Shaping a minibinder against a TetR-type protein

The target was an HTH TetR-type domain-containing protein from Myxococcia, and the sequence used may be just one domain of it. The site was mostly helical, a stretch of hydrophobic side chains bordered by charged residues and a loop.

Target sequence: MELLRTRGIGGVRVLTLARNLRVSRGSFYWHFENRQDLLDGILEWWDREMTDVVIDRASAAGGGGKKRLLLTAENVVANGLSQYDPAIRSWAEGDKKAAKVLRRVTRKRLGYVVSLFEEAGFPPGEARARGELLAIYLMGEAAIHVEESLETRLRLVRRQVRSLTR

Starting binder, 71 residues: MSEEDRRKAEELLRRAAEGYEFMDKALEAVDRLEKSGFISPEEAEELRALLYSMGGNFERYIAEAIAILRQ

Predicted structure:
Amino acid sequence: MELLRTRGIGGVRVLTLARNLRVSRGSFYWHFENRQDLLDGILEWWDREMTDVVIDRASAAGGGGKKRLLLTAENVVANGLSQYDPAIRSWAEGDKKAAKVLRRVTRKRLGYVVSLFEEAGFPPGEARARGELLAIYLMGEAAIHVEESLETRLRLVRRQVRSLTR
Amino acid sequence: MSEEDRRKAEELLRRAAEGYEFMDKALEAVDRLEKSGFISPEEAEELRALLYSMGGNFERYIAEAIAILRQ
Repeated sequence: MELLRTRGIGGVRVLTLARNLRVSRGSFYWHFENRQDLLDGILEWWDREMTDVVIDRASAAGGGGKKRLLLTAENVVANGLSQYDPAIRSWAEGDKKAAKVLRRVTRKRLGYVVSLFEEAGFPPGEARARGELLAIYLMGEAAIHVEESLETRLRLVRRQVRSLTR
Repeated sequence: MSEEDRRKAEELLRRAAEGYEFMDKALEAVDRLEKSGFISPEEAEELRALLYSMGGNFERYIAEAIAILRQ
């Protein structure tokens, strides 16, 4: 039990995550020299694929801030972009590098969402407050809506965005 | 109760705790929006209703964990 609290749970979850990522990505191919190199690669993949790529795609879509807010929120839910977040949060509880990456990703996600509210016409202070609510929702959506259908989760997130962009 | 059953119950409770944590944070953010005057009381209640309509599954995880722990 004590080993599980300090290392075992985090280590087991990370190895399971790595295997699932290789299967989920199909053509993705990782070469790693040791366990720490693998762990670093997982963090960089998560940072890039679950944040930077999502932001870049939404930015490229065109339209105003309202449209991109909806597109971003729908993409997070429809493609399960928060599905790995619980494992990263658990890992960060016992690992300083994972904690640093988690804080960086959280700041990036919040900053992007706030910028879209500003682009939608909200003053900076209001955009920050609206962006904070939406960012919290998107990061925790899967935990809030355990076992809800994808159709229901999409309907609910669309309602959330529409309420926040009135 | 087996060790596997105890692990399953603990995981269900962890999932529920995470869900309640995010729910609390989201409700606090709604409260801040309302207190700042950025949304009306009616808009705040709409957002709260959306959050509450989403939250019932935590009770299922707790009930399942309790059932495991009581066997």

Every structure and outcome here was computed, so each verdict on binding is a prediction from a modelled interface rather than a measurement.

The binder met the target with two helices and the loop between them. Its first helix laid Phe22 against the target's Met139 and Gly140, and Ala29 against Leu133. Its loop brought Phe38 to the target's Gly125, Glu126 and Ala129, and its second helix covered the target's Tyr137 and Ile144. Each variant was made from the best design so far, which we will call the parent sequence, and compared with it.

1. When A29V was introduced into the parent sequence, predicted binding declined sharply. The binder's Ala29 had rested against the target's Leu133, and with valine the binder could not be placed reliably. Valine branches right beside the backbone, so it may have crowded a close fit or strained the helix. Alanine stayed.

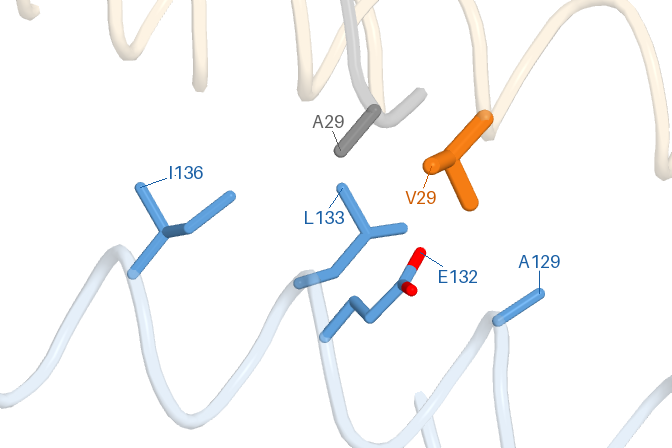
A29V is shown with the old side chain in gray, the new one in orange, and target residues Ala129, Glu132, Leu133 and Ile136 in blue. Here and below, any dashes link polar atoms that lie close in one sampled model; the description keeps to bonds found in a majority of the models.

2. With M54F, the variant was predicted to outperform the parent sequence. Methionine, on the second helix, had touched the target's Tyr137, Ile144 and His145, whereas phenylalanine lay against Glu148, Thr152 and Leu156. A broad, rigid ring perhaps filled the space beside the target's loop better than a flexible chain. This change was carried forward.

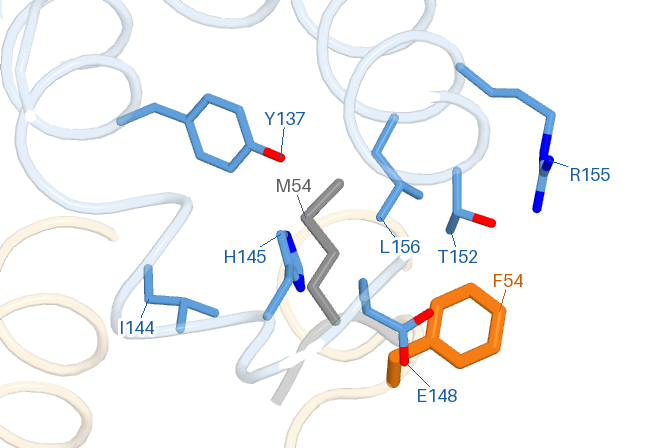
M54F is shown among target residues Tyr137, Ile144, His145, Glu148, Thr152 and Leu156.

3. N57K made what was likely a poorer binder than the parent sequence, by prediction. Asparagine had hydrogen bonded to the target's Glu148 and the backbone of Val146. Lysine formed a salt bridge with Glu148 but let go of Val146, while the binder's Phe54 shifted from the target's Thr152 to His145. The charge pair apparently could not replace a short, well-aimed bond to the backbone, and Asn57 remained.

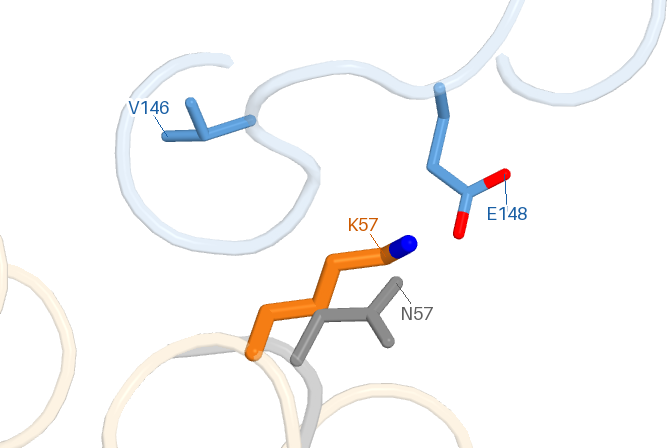
N57K is shown beside target residues Val146 and Glu148.

4. In the A29V variant, now built with Phe54, the modelled association was far weaker than in the parent sequence. Once again, alanine's contact with the target's Leu133 gave way to a complex with no dependable arrangement. The improved second helix had not made valine acceptable on the first, and the change was dropped.

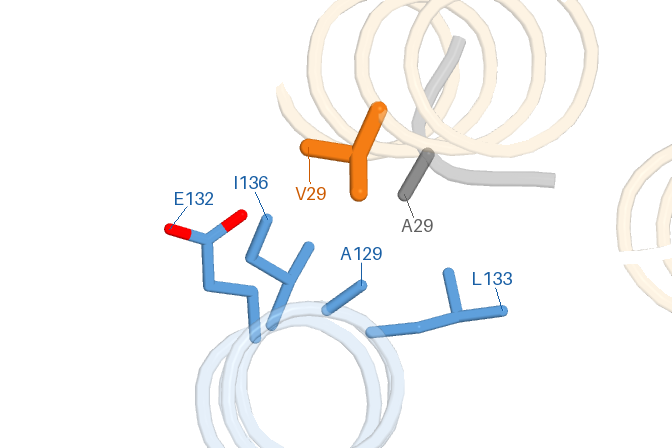
A29V is shown near target residues Ala129, Glu132, Leu133 and Ile136.

5. What happened with F38A was that predicted binding went down steeply. The binder's Phe38 had covered the target's Gly125, Glu126 and Ala129 and made a backbone hydrogen bond to Arg130. With alanine, the binder settled differently, and position 38 only grazed the target's Arg35. The ring probably anchored this end of the interface, and it was retained.

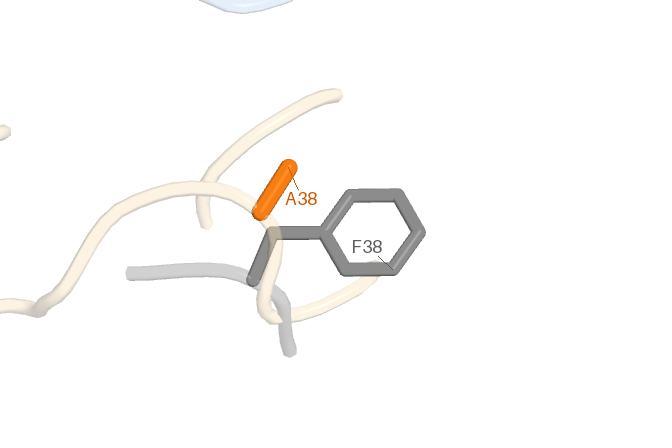
F38A is shown with the old binder laid onto the new pose and no target residue close enough to draw.

6. For N57V, the computed call was far worse. Valine's side chain could not reproduce asparagine's hydrogen bonds to the target's Val146 and Glu148, and the binder took another position, with Val57 against the target's Met50 and Tyr84. Those polar bonds may have helped specify where the binder sat. The parent sequence stood.

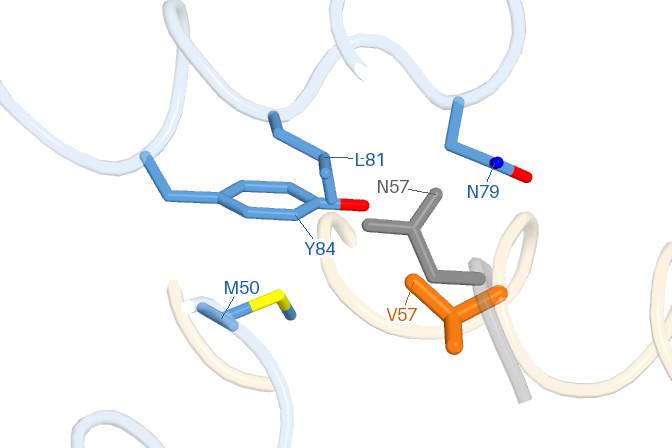
N57V is shown with the old binder laid onto the new pose, near target residues Met50, Asn79, Leu81 and Tyr84.

7. When L50F was introduced, predicted binding declined. Leucine had leaned on the target's Arg159 and Gln160, and phenylalanine reached Tyr137 and Leu156 as well. The binder also gained contacts around the target's loop, but its Leu47 lost the target's Leu133 and Leu164, and its Phe22 lost Ile144. The larger ring may have levered established packing apart, and Leu50 stayed.

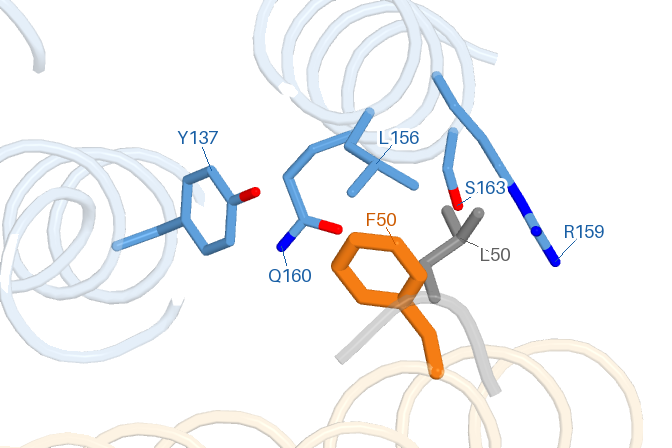
L50F is shown among target residues Tyr137, Leu156, Arg159, Gln160 and Ser163.

8. Set against the parent sequence, F58A was predicted to outperform it. Phenylalanine had pressed on the target's Ile144, which alanine hardly reached. Elsewhere, the binder's Arg15 gained contact with the target's Val146 and a salt bridge to Glu147, and its Ser53 hydrogen bonded to His145, although its Phe22 and Phe54 gave up some packing. Removing bulk plausibly let the target's loop settle against polar partners. The change was carried forward alongside M54F.

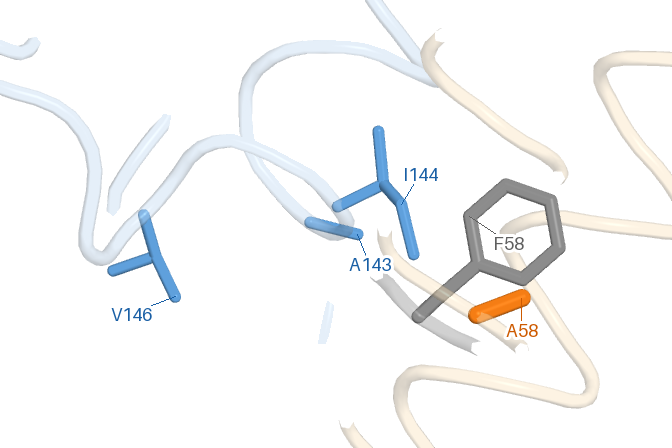
F58A is shown beside target residues Ala143, Ile144 and Val146.

9. N57K in this new parent sequence gave what was expected to be a much poorer binder. Asn57 had by now been hydrogen bonding to the target's His145, Glu148 and Ile144 backbone. Lysine merely rested against Ile144, and the bond from the binder's Ser53 to His145 vanished too. The compact amide seemed to suit this network far better than a long, charged chain, and it was kept.

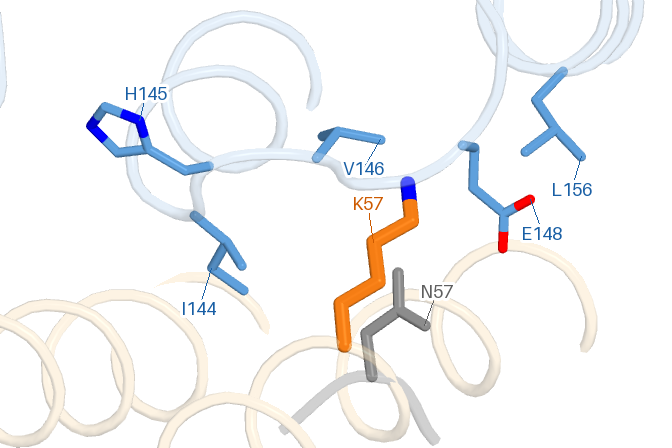
N57K is shown among target residues Ile144, His145, Val146, Glu148 and Leu156.

10. In the G19Y variant, predicted binding was far weaker than in the parent sequence. The binder's Gly19 had just brushed the target's Ile144, and tyrosine yielded no trustworthy placement. There were thus no new contacts to interpret, though a lack of room for the ring was a reasonable guess. Glycine remained.

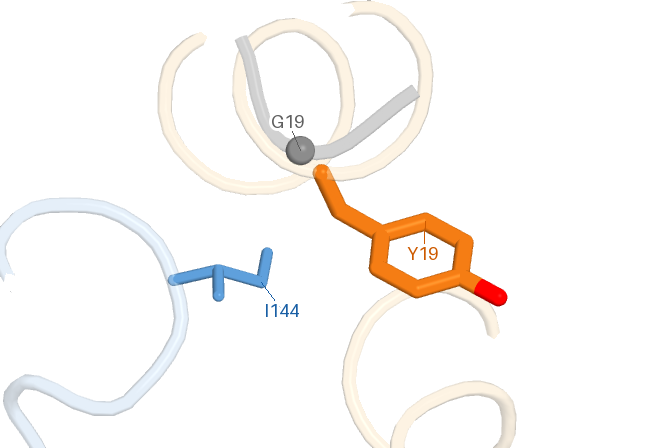
G19Y is shown beside target residue Ile144, with the variant laid onto the earlier design's pose.

11. What happened with F38W was that predicted binding stayed about level. Tryptophan covered the target's Gly125, Glu126 and Ala129 as phenylalanine had, and preserved the backbone hydrogen bond to Arg130. Glycine and alanine leave a shallow surface on a helix, which presumably accepted either flat ring. The parent sequence kept Phe38.

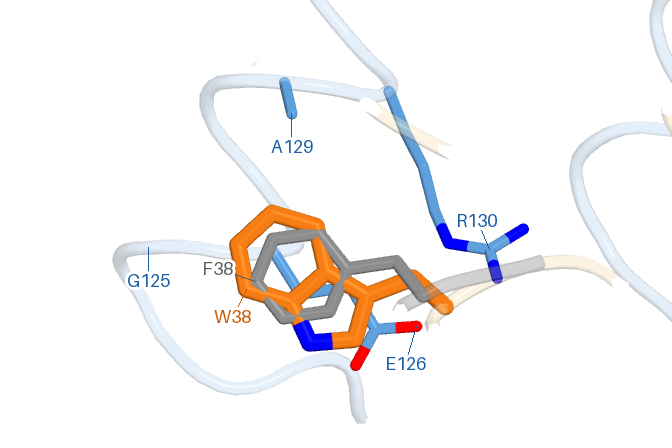
F38W is shown against target residues Gly125, Glu126, Ala129 and Arg130.

12. For L50I, the computed call was no real difference. Isoleucine kept the target's Arg159 and Gln160 and added Tyr137 and Leu156. Phenylalanine had reached those same partners, but isoleucine did so without losses elsewhere, perhaps because it matched leucine in size. Touching more of the target brought no evident benefit, and leucine stayed.

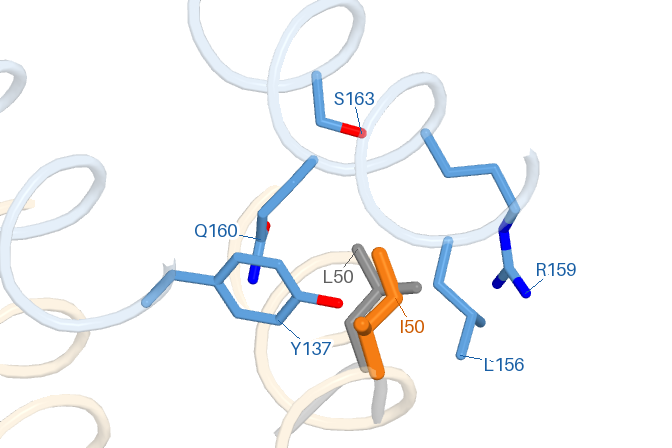
L50I is shown among target residues Tyr137, Leu156, Arg159, Gln160 and Ser163.

13. When F22I was introduced, predicted binding fell sharply. The binder's Phe22 had spanned the target's Arg89, Met139 and Gly140, whereas isoleucine reached only Gly140. An aromatic face can lie favorably against both arginine and methionine, and the shorter, branched chain apparently could not bridge them. The change was discarded.

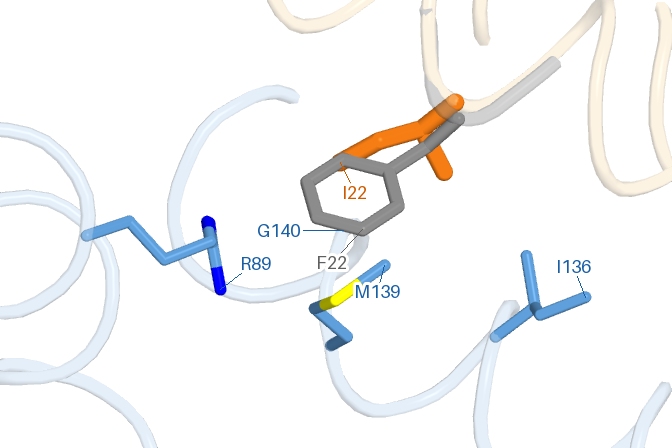
F22I is shown near target residues Arg89, Ile136, Met139 and Gly140.

14. With F38L, the variant was predicted to underperform the parent sequence by a wide margin. Leucine retained the target's Glu126 and the backbone bond to Arg130 but lost Gly125 and Ala129. Other contacts went too, including the salt bridge from the binder's Glu11 to the target's Arg13. Hydrophobicity alone seemed insufficient here, and phenylalanine stayed.

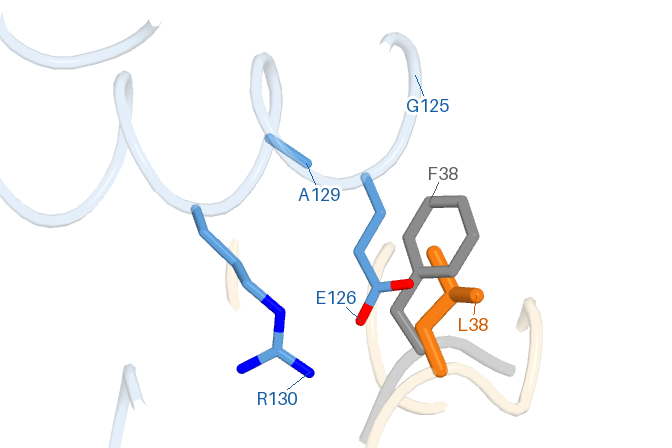
F38L is shown beside target residues Gly125, Glu126, Ala129 and Arg130.

15. A29D produced what was modelled as a poorer binder than the parent sequence. Aspartate still touched the target's Leu133, but put a negative charge near Glu132. Among other losses, the binder's Leu33 came away from Leu133 and its Phe38 from Gly125. Repulsion and the cost of burying charge probably contributed, although the penalty was milder than valine's had been. Ala29 was retained.

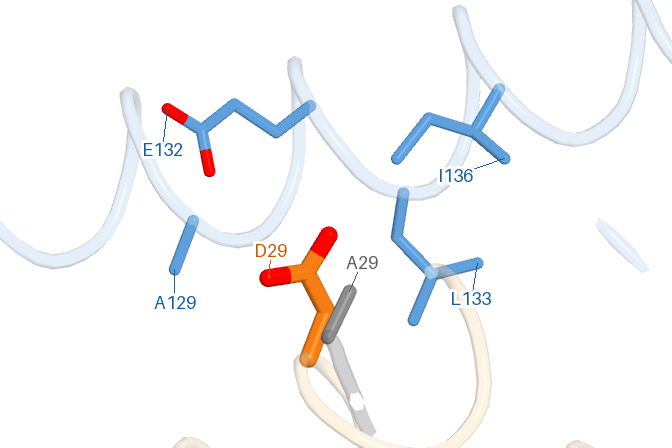
A29D is shown near target residues Ala129, Glu132, Leu133 and Ile136.

16. In the R14L variant, predicted binding was about as strong as in the parent sequence. The binder's Arg14 had sat near the target's like-charged Arg13, while leucine nestled against Ile9 and Arg13, and the binder's Glu10 also met Ile9. Relieving the repulsion mattered little, possibly because water already screened it. The change was not kept.

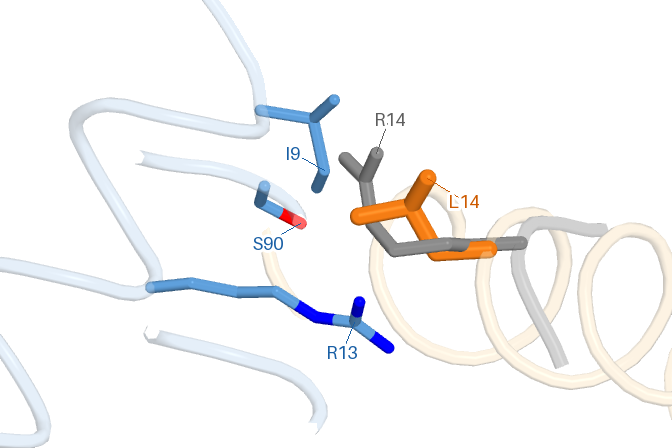
R14L is shown beside target residues Ile9, Arg13 and Ser90.

17. What happened with F22L was that predicted binding went down a long way. Leucine held the target's Met139 and Gly140 and added Ile136 but, like isoleucine, missed Arg89. The binder's Leu33, Leu51 and Tyr61 also lost contacts. Together, the two replacements suggested that the ring's reach to Arg89 mattered, and Phe22 stayed.

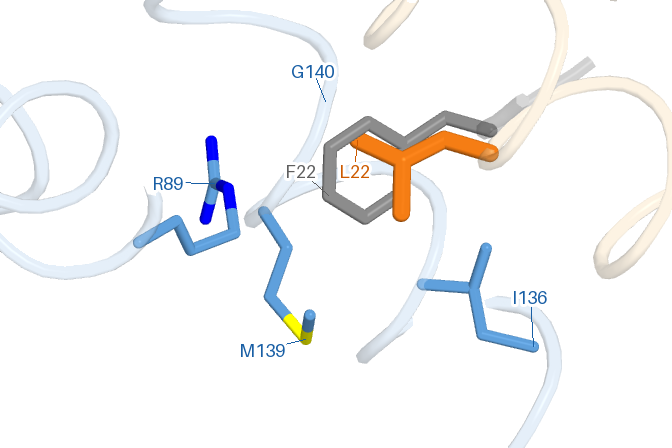
F22L is shown among target residues Arg89, Ile136, Met139 and Gly140.

18. For F54I, the computed call was far worse. In this parent sequence, Phe54 lay against the target's Tyr137, Gly140, Glu141, Ile144 and His145. Isoleucine kept only Tyr137 and Ile144, and the binder's Arg15 and Ser53 lost their hold on the target's loop. The ring, which was retained, probably both filled this hollow and supported the polar contacts nearby.

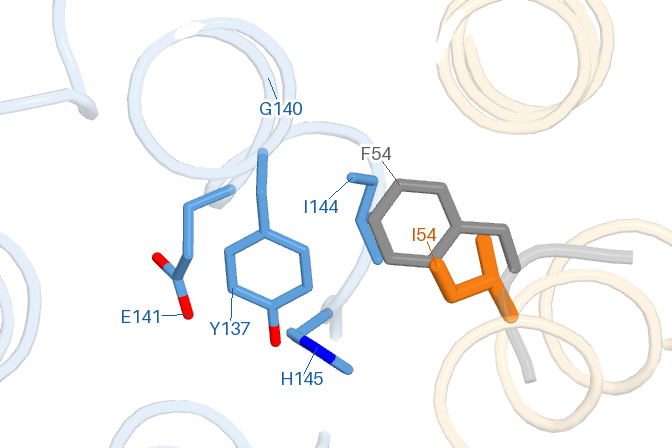
F54I is shown among target residues Tyr137, Gly140, Glu141, Ile144 and His145.

19. When F38K was introduced, predicted binding declined steeply. Lysine might in principle have paired with the target's Glu126, but the contacts with that helix disappeared, and the binder sat differently, with Lys38 scarcely reaching the target's Arg35. A flexible, charged chain seemed no substitute for a flat ring, and the parent sequence stood.

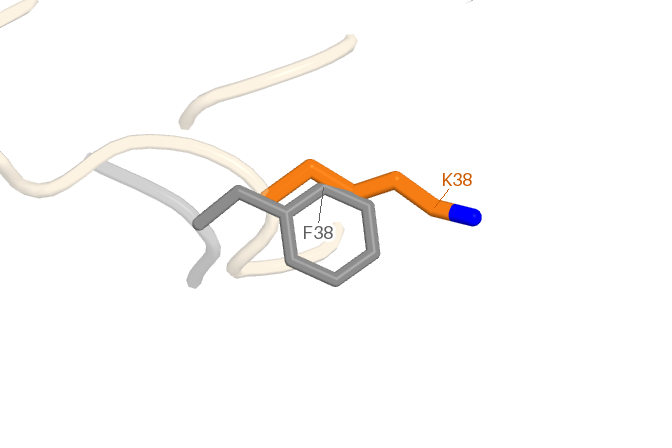
F38K is shown with the old binder laid onto the new pose and no target residue near enough to draw.

The best design overall carried M54F and F58A. It was predicted to bind far better than the starting design, and its interface was modelled with confidence.

Final binder sequence: MSEEDRRKAEELLRRAAEGYEFMDKALEAVDRLEKSGFISPEEAEELRALLYSFGGNAERYIAEAIAILRQ

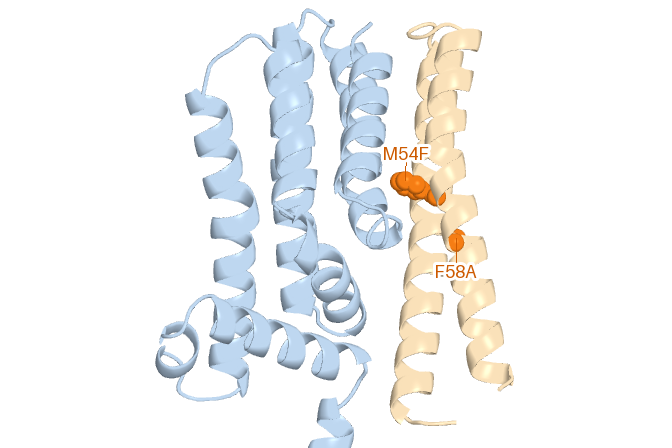
The whole final complex is shown with the target in pale blue, the binder in pale orange, and the side chains changed by M54F and F58A as orange spheres.

So what did this target want from a binder? The predictions favored aromatic side chains at three binder positions: phenylalanine at 22, reaching the target's Arg89 and Met139; phenylalanine or tryptophan at 38, over Gly125 and Ala129; and phenylalanine at 54, between Tyr137 and His145. Beside the target's loop, they favored asparagine at binder position 57 for hydrogen bonding and a small alanine at 58. The binder's Gly19 and Ala29 fared best left small, while position 50 accepted leucine or isoleucine and position 14 arginine or leucine.

The predictions argued against trading those rings for nonaromatic chains, adding bulk at binder positions 19, 29 or 50, placing an acid at 29 near the target's Glu132, and replacing Asn57 with lysine or valine. Overall, they favored rings where the target offered a surface to cover, small residues where the two proteins came close, and a short polar side chain at the target's loop.